Client: The target is a plasmid stabilization protein from Alphaproteobacteria: MKLRYTPRAAQDLIGIAEYVREQSPQGALRVRAAILESLQNLVRFPRLGRPPKVEGVRKLVTRRYPYLIYYTLDEEAGEVVILTIQHPAQAREHSDA

The starting antibody Fv is: VH: EVQLVESGAEVKKPGSSVKVSCKASGDTFTNYAVSWVRQAPGQGLEWMGGIIPRKGKTNYAQKFQGRVTITADESTSTAYMELSSLRSEDTAVYYCARISLRMIFRLELDEDDLVWGQGTTVTVSS VL: QSALTQPASVSGSLGQSVTISCTGSSSNNLGDKIVSWYQQHPGKAPNLMIYDGLRPSGVSNRFSGSKSGNTASLTISGLQAEDEADYYCSSWDGWNIGVFGGGTKLTVL

Folding the sequences together gives this model.
């Protein structure tokens, strides 16, 4: 299947990349690698994320860095549609000040 | 379709400054970075610095820190590179490149994800 | 000085394949770095051929890129006369185009 980002998902990725790069350029590359690995796995195995209960939305957690990838399948278009990517611990982001 | 048009060639004296512009046609710099790369005659490509126009965030190569200033104007879709205290070794073609920030996380690339300007020749001579 | 090492020149015959190497240093290891490849004809701007092993939609499928450890490779199959150009690798640090190799002149025989 092919990968497509919604505008929100694209903005989430840019925000993650900029935030981690400001903290550590090397850390940004590791986070990028982890997210891309998970996205490549979704293209190969679209049902890898937890099954949907409502709205057809699936969730996958990335390895090493616990980002949550929310996505849906557009089977007519043959696409994995990335809806948003989030870090689960809002409190951890605020506490590192 | 995105095209980058740079300003015209310049002849400068040592010790002066040059400011090269890079204008995107048909699109804006939303969610893009602009990088500047130069090439001296017969030499390879050399990265100088870049800017994320929406954030105003700049990054400079150490070699050019203190001499280069990169700015952008989103309302005109134009980025600028100013190099001061020019020397003869600054004679080069100066390229701008627009980089879609989505490119960082793409598994498939479009031809518009990284686009180059035509280059601006700057000659520094006495 | 360039932190990335490329051969100064390579050559190949029409219809054959060539591979251009790009090797990082101990201080600039390519392991987790994004590597991109550019083609440049005389008097023209560089053109992106490969980014992180991906080929842009407008680039011929004769071009492919790979990376193993500290070495990235650009392979051009089915050589054509128009492939004669200079080729540069670059290692990226985040969104920056980054450090370039010294370039490789490809001659098509």
């Amino acid at each position: 299947m092919k990968l497509r980002y919604t505008p929100r998902a694209a903005q989430d990725l840019i925000g993650i990349a900029e935030y981690v790069r400001e903290q550590s350029p090397q850390g940004a590359l590791r986070v990028r690698a982890a997210i891309l690995e998970s996205l490549q796995n979704l293209v190969r195995f679209p049902r890898l994320g937890r099954p949907p209960k409502v709205e057809g939305v699936r969730k996958l957690v990335t390895r090493r860095y616990p980002y949550l990838i929310y996505y849906t399948l557009d089977e007519e278009a043959g696409e994995v549609v990335i809806l948003t990517i989030q870090h689960p611990a809002q409190a951890r982001e605020h506490s590192d000040a | 379709e995105v095209q980058l048009v740079e300003s015209g060639a310049e002849v400068k004296k040592p010790g002066s400054s040059v400011k090269v512009s890079c204008k995107a046609s048909g699109d804006t710099f939303t969610n893009y970075a602009v990088s500047w790369v130069r090439q001296a005659p017969g030499q390879g490509l050399e990265w100088m610095g870049g800017i994320i126009p929406r954030k105003g965030k700049t990054n400079y190569a150490q070699k050019f820190q203190g001499r280069v200033t990169i700015t952008a104007d989103e309302s005109t879709s134009t980025a600028y590179m100013e190099l001061s205290s020019l020397r003869s070794e600054d004679t080069a073609v100066y390229y701008c490149a627009r980089i879609s920030l989505r490119m960082i996380f793409r598994l498939e690339l479009d031809e518009d994800d990284l686009v180059w300007g035509q280059g601006t020749t700057v000659t520094v001579s006495s | 000085q360039s932190a990335l090492t490329q051969p100064a020149s390579v050559s190949g015959s029409l219809g054959q394949s060539v591979t251009i190497s790009c090797t990082g240093s101990s201080s600039n290891n390519l392991g987790d770095k994004i590597v991109s490849w550019y083609q440049q004809h005389p008097g023209k701007a560089p053109n992106l051929m490969i980014y992180d092993g991906l080929r842009p939609s407008g680039v011929s499928n004769r071009f492919s890129g790979s990376k193993s450890g500290n070495t990235a490779s650009l392979t051009i199959s089915g050589l054509q006369a128009e492939d004669e150009a200079d080729y540069y690798c670059s290692s990226w640090d985040g969104w920056n185009i980054g450090v370039f190799g010294g370039g490789t002149k490809l001659t098509v025989l």

Consultant: All structures and changes in binding here are computed predictions, not measurements.

Client: The first step is H:I104Y in CDR-H3, numbering each chain sequentially, with H: for heavy, L: for light and no prefix for the target. What happens?

Consultant: The design is predicted to bind more tightly. Like isoleucine, tyrosine rests against R32 and makes a backbone hydrogen bond to it, but it also reaches A17. The larger ring probably covers more of this helical surface. This design becomes the incumbent, on which the next edit is made.

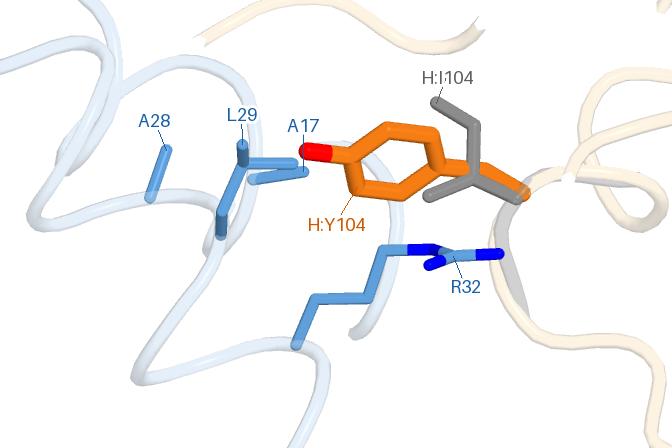
H:I104Y near A17, A28, L29 and R32, with the old side chain gray, the new one orange and target residues blue. The close-ups each come from a single predicted structure, whose polar contacts are dashed; the text follows the consensus of the predictions, so the two can differ.

Client: What about L:N96Q in CDR-L3?

Consultant: Predicted binding is about the same. Neither asparagine nor the longer glutamine makes a lasting contact with the target, and the incumbent stays.

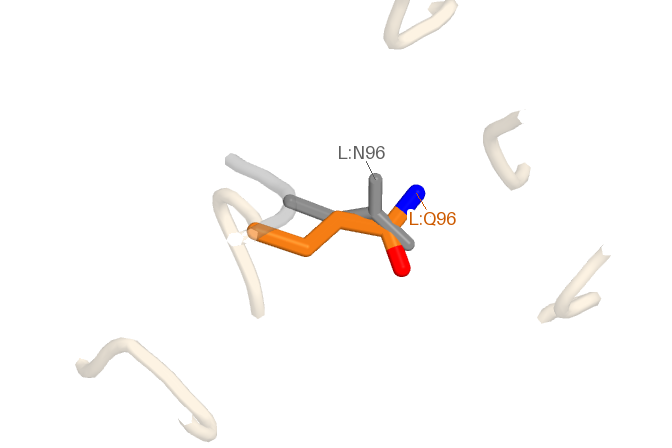
L:N96Q, with no target residue near enough to be shown.

Client: And H:K57P in CDR-H2?

Consultant: It is predicted to bind about as tightly as the incumbent. The lysine sits near R21, another positive charge, while proline has no stable contact. Any relief of repulsion brings no apparent net benefit, so H:K57 remains.

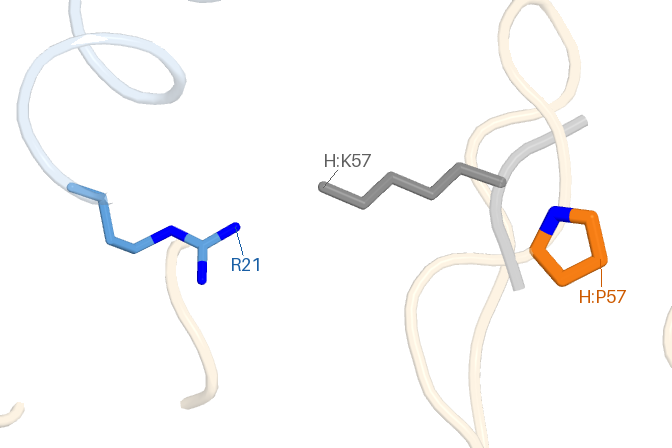
H:K57P beside the target's R21.

Client: What does H:R102V do in CDR-H3?

Consultant: This variant is predicted to bind far more tightly. Arginine only grazes Y5 and A10, whereas valine settles against both and against I14. A compact hydrophobic side chain seems to suit this largely nonpolar patch better than a long, charged one. H:R102V joins H:I104Y in the incumbent.

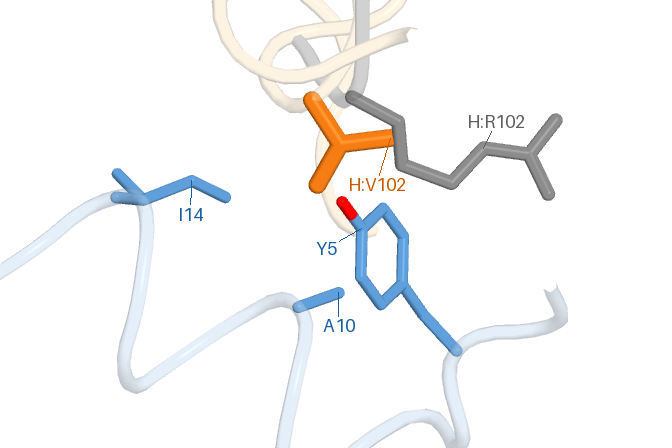
H:R102V with the target's Y5, A10 and I14.

Client: How does H:R106I fare in the same loop?

Consultant: Far weaker binding is predicted. Arginine brushes Y5 and L36, and isoleucine brushes only L36. Elsewhere, H:N31 moves from I14 to A10, and H:K57 gains a salt bridge to E18. These small shifts don't explain so large a loss. The edit is dropped.

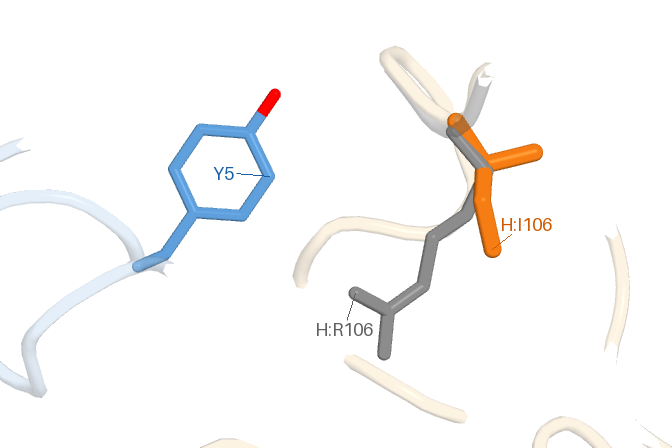
H:R106I next to the target's Y5.

Client: What about its neighbor, with H:F105I?

Consultant: The design is predicted to bind far more weakly. Phenylalanine lies among L13, A17, R32 and I35 and makes a backbone hydrogen bond to Y5, on a target strand. Isoleucine contacts Y5, L13, L36 and L39 but lacks that bond. Among other shifts, the H:K55 salt bridge to E18 passes to H:K57, and L:D32 loses its hydrogen bond to Q26. Isoleucine branches right beside the backbone, which may seat the loop differently. H:F105 stays.

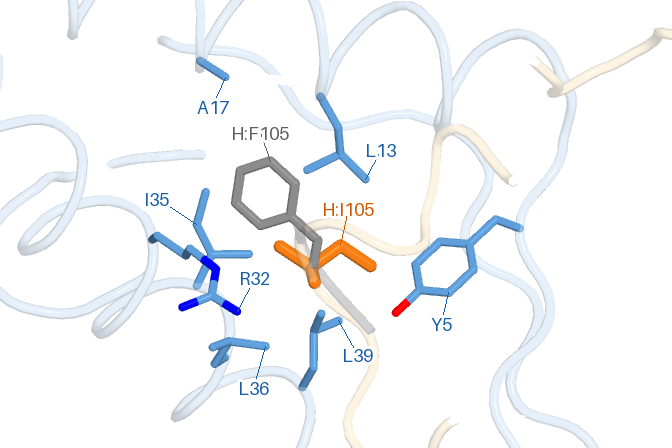
H:F105I among Y5, L13, A17, R32, I35, L36 and L39.

Client: And if the step is H:R106Y?

Consultant: That design is predicted to bind much more weakly, so the incumbent stands. Tyrosine trades arginine's light touches on Y5 and L36 for firmer contact with Y5, which doesn't account for the result. Perhaps arginine supports the loop's shape or charge balance.

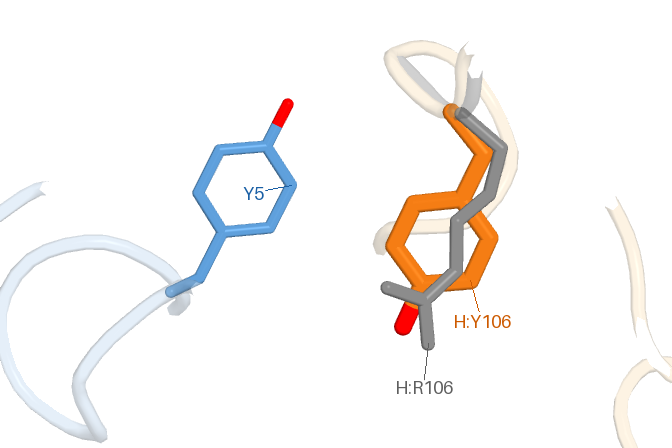
H:R106Y alongside the target's Y5.

Client: What comes of H:F105S?

Consultant: Predicted binding hardly changes. Serine gives up A17, R32 and I35 but keeps L13 and the backbone hydrogen bond to Y5. Meanwhile, L:I34 picks up L29 and L:D32 loses its bond to Q26. Backbone placement may therefore matter more here than hydrophobic bulk. With no gain, the incumbent keeps phenylalanine.

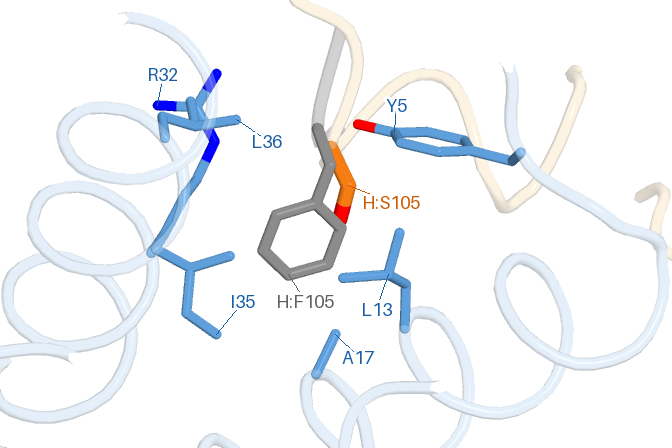
H:F105S with Y5, L13, A17, R32, I35 and L36.

Client: How about H:L107Q, further along CDR-H3?

Consultant: It is predicted to bind far more weakly. Leucine nestles against L3, L36, L39 and Q40. Glutamine stays against Q40 and hydrogen bonds to it and to the L36 backbone, but loses the packing against the target's leucines. Contacts in CDR-H1 and CDR-H2 also shift. The new polar bonds apparently cannot repay the lost hydrophobic contact, and the edit is set aside.

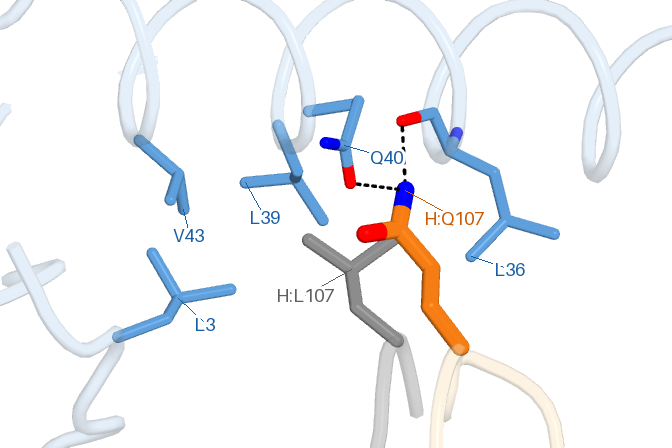
H:L107Q among L3, L36, L39, Q40 and V43.

Client: What does H:N31Y do in CDR-H1?

Consultant: The prediction is level with the incumbent. Tyrosine keeps asparagine's contact with I14 and adds Q11, while L:W95 gains I14 and E18. Extra contact need not improve a design, and this edit isn't carried forward.

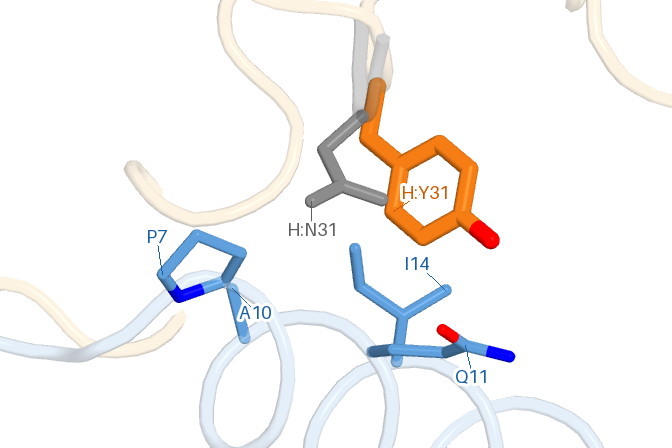
H:N31Y near P7, A10, Q11 and I14.

Client: And H:L107F?

Consultant: With phenylalanine, the design is predicted to bind more weakly. The ring retains L3, L39 and Q40 but exchanges L36 for V43. Farther off, H:N31 leaves I14 and H:K57 pairs with E18. Hydrophobicity alone seems insufficient here, and leucine, probably the better shape, is retained.

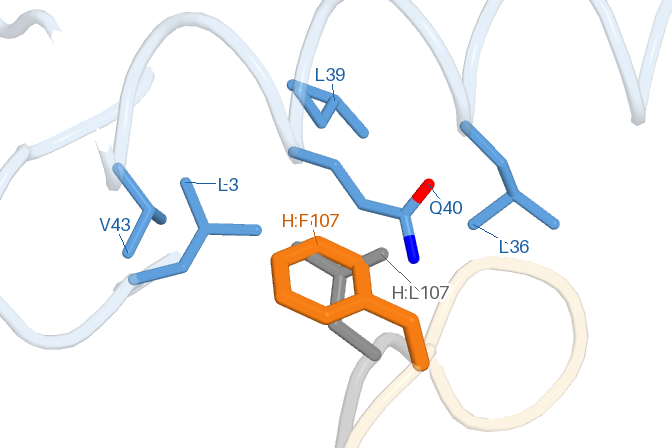
H:L107F with L3, L36, L39, Q40 and V43.

Client: What happens with H:L107T?

Consultant: Weaker binding is predicted again. Of leucine's partners, threonine keeps only Q40, and it is probably too short and polar to engage L3, L36 and L39. The incumbent is unchanged.

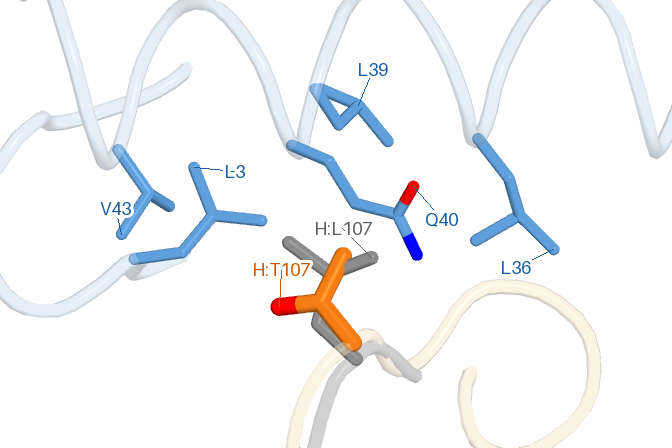
H:L107T shown with L3, L36, L39, Q40 and V43.

Client: How does L:D32S in CDR-L1 turn out?

Consultant: It is predicted to bind about equally well. Aspartate leans on Q26 and hydrogen bonds to it, while serine merely skims Q26 and L29. That bond looks dispensable, but the edit offers no advantage and isn't kept.

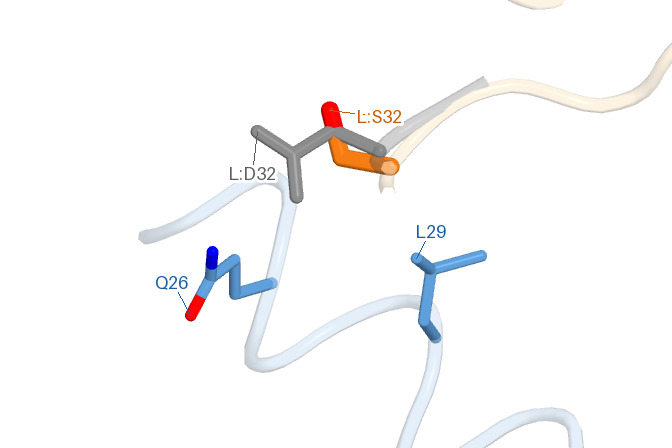
L:D32S beside the target's Q26 and L29.

Client: What about H:F105V?

Consultant: This variant is predicted to bind more weakly. Valine keeps L13 and the backbone bond to Y5, but swaps A17, R32 and I35 for packing against Y5, L36 and L39, as isoleucine does. H:N31 also slides from I14 to P7 and A10. Since serine is tolerated, branching beside the backbone is a likelier problem than small size, and the surviving bond may be why valine costs less than isoleucine. Phenylalanine remains.

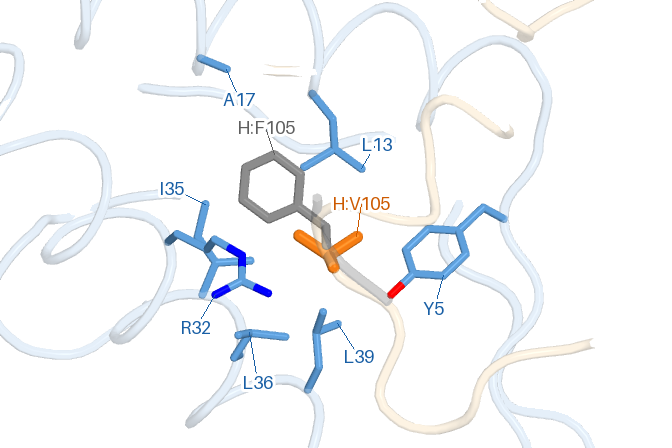
H:F105V amid Y5, L13, A17, R32, I35, L36 and L39.

Client: And H:L101Y in CDR-H3?

Consultant: The design is predicted to bind more tightly. Leucine meets only I14, whereas tyrosine spans A10, Q11 and I14, plausibly covering more of the helix with its ring. The surroundings adjust too: H:N31 moves from I14 to A10, H:I52 meets E18, H:K57 replaces H:K55 in the salt bridge to E18, and L:D32 no longer lies against Q26. The edit enters the incumbent.

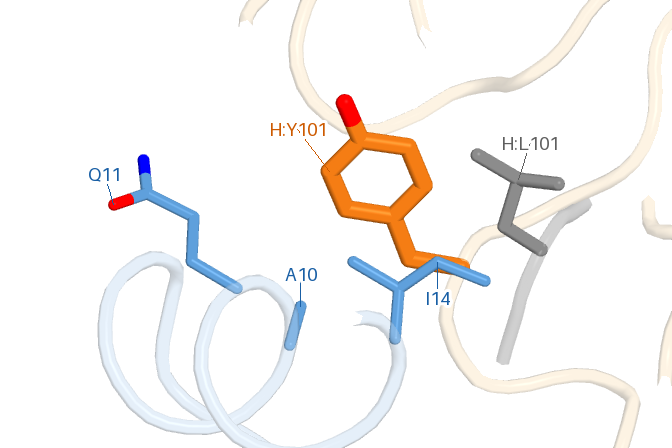
H:L101Y with the target's A10, Q11 and I14.

Client: Which design is best overall?

Consultant: The one carrying H:L101Y, H:R102V and H:I104Y. It is predicted to bind far more tightly than the start, and its interface is modelled with confidence. Its sequence is: VH: EVQLVESGAEVKKPGSSVKVSCKASGDTFTNYAVSWVRQAPGQGLEWMGGIIPRKGKTNYAQKFQGRVTITADESTSTAYMELSSLRSEDTAVYYCARISYVMYFRLELDEDDLVWGQGTTVTVSS VL: QSALTQPASVSGSLGQSVTISCTGSSSNNLGDKIVSWYQQHPGKAPNLMIYDGLRPSGVSNRFSGSKSGNTASLTISGLQAEDEADYYCSSWDGWNIGVFGGGTKLTVL

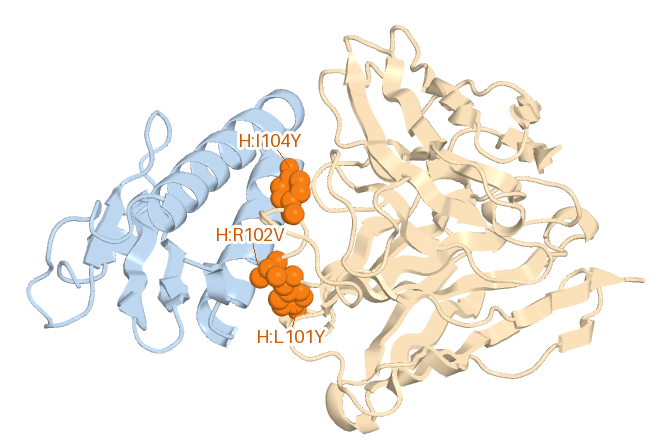
The whole final complex, with the target pale blue, the binder pale orange and side chains that differ from the start as orange spheres.

Client: So what does this target want from a binder?

Consultant: The predictions favor a CDR-H3 that fits closely against the target's nonpolar surface. That means tyrosine at H:101 across A10, Q11 and I14, a compact valine at H:102 by Y5 and A10, and tyrosine at H:104 against A17 and R32. At H:107, leucine beside L3 and L39 is preferred to the aromatic and polar replacements tried. At H:105, phenylalanine and serine both serve, each with a backbone hydrogen bond to Y5.

Around that core, the model pairs H:K57 with E18 and E22, L:D93 with R21 and L:D52 with R32, though no step isolates the worth of those salt bridges. The edits tried outside CDR-H3 make little difference.

The predictions argue against isoleucine or valine at H:105, against arginine at H:102, and against trading hydrophobic contact for hydrogen bonds at H:107. They also favor keeping H:R106, since both replacements tried are very costly despite how little it touches the target.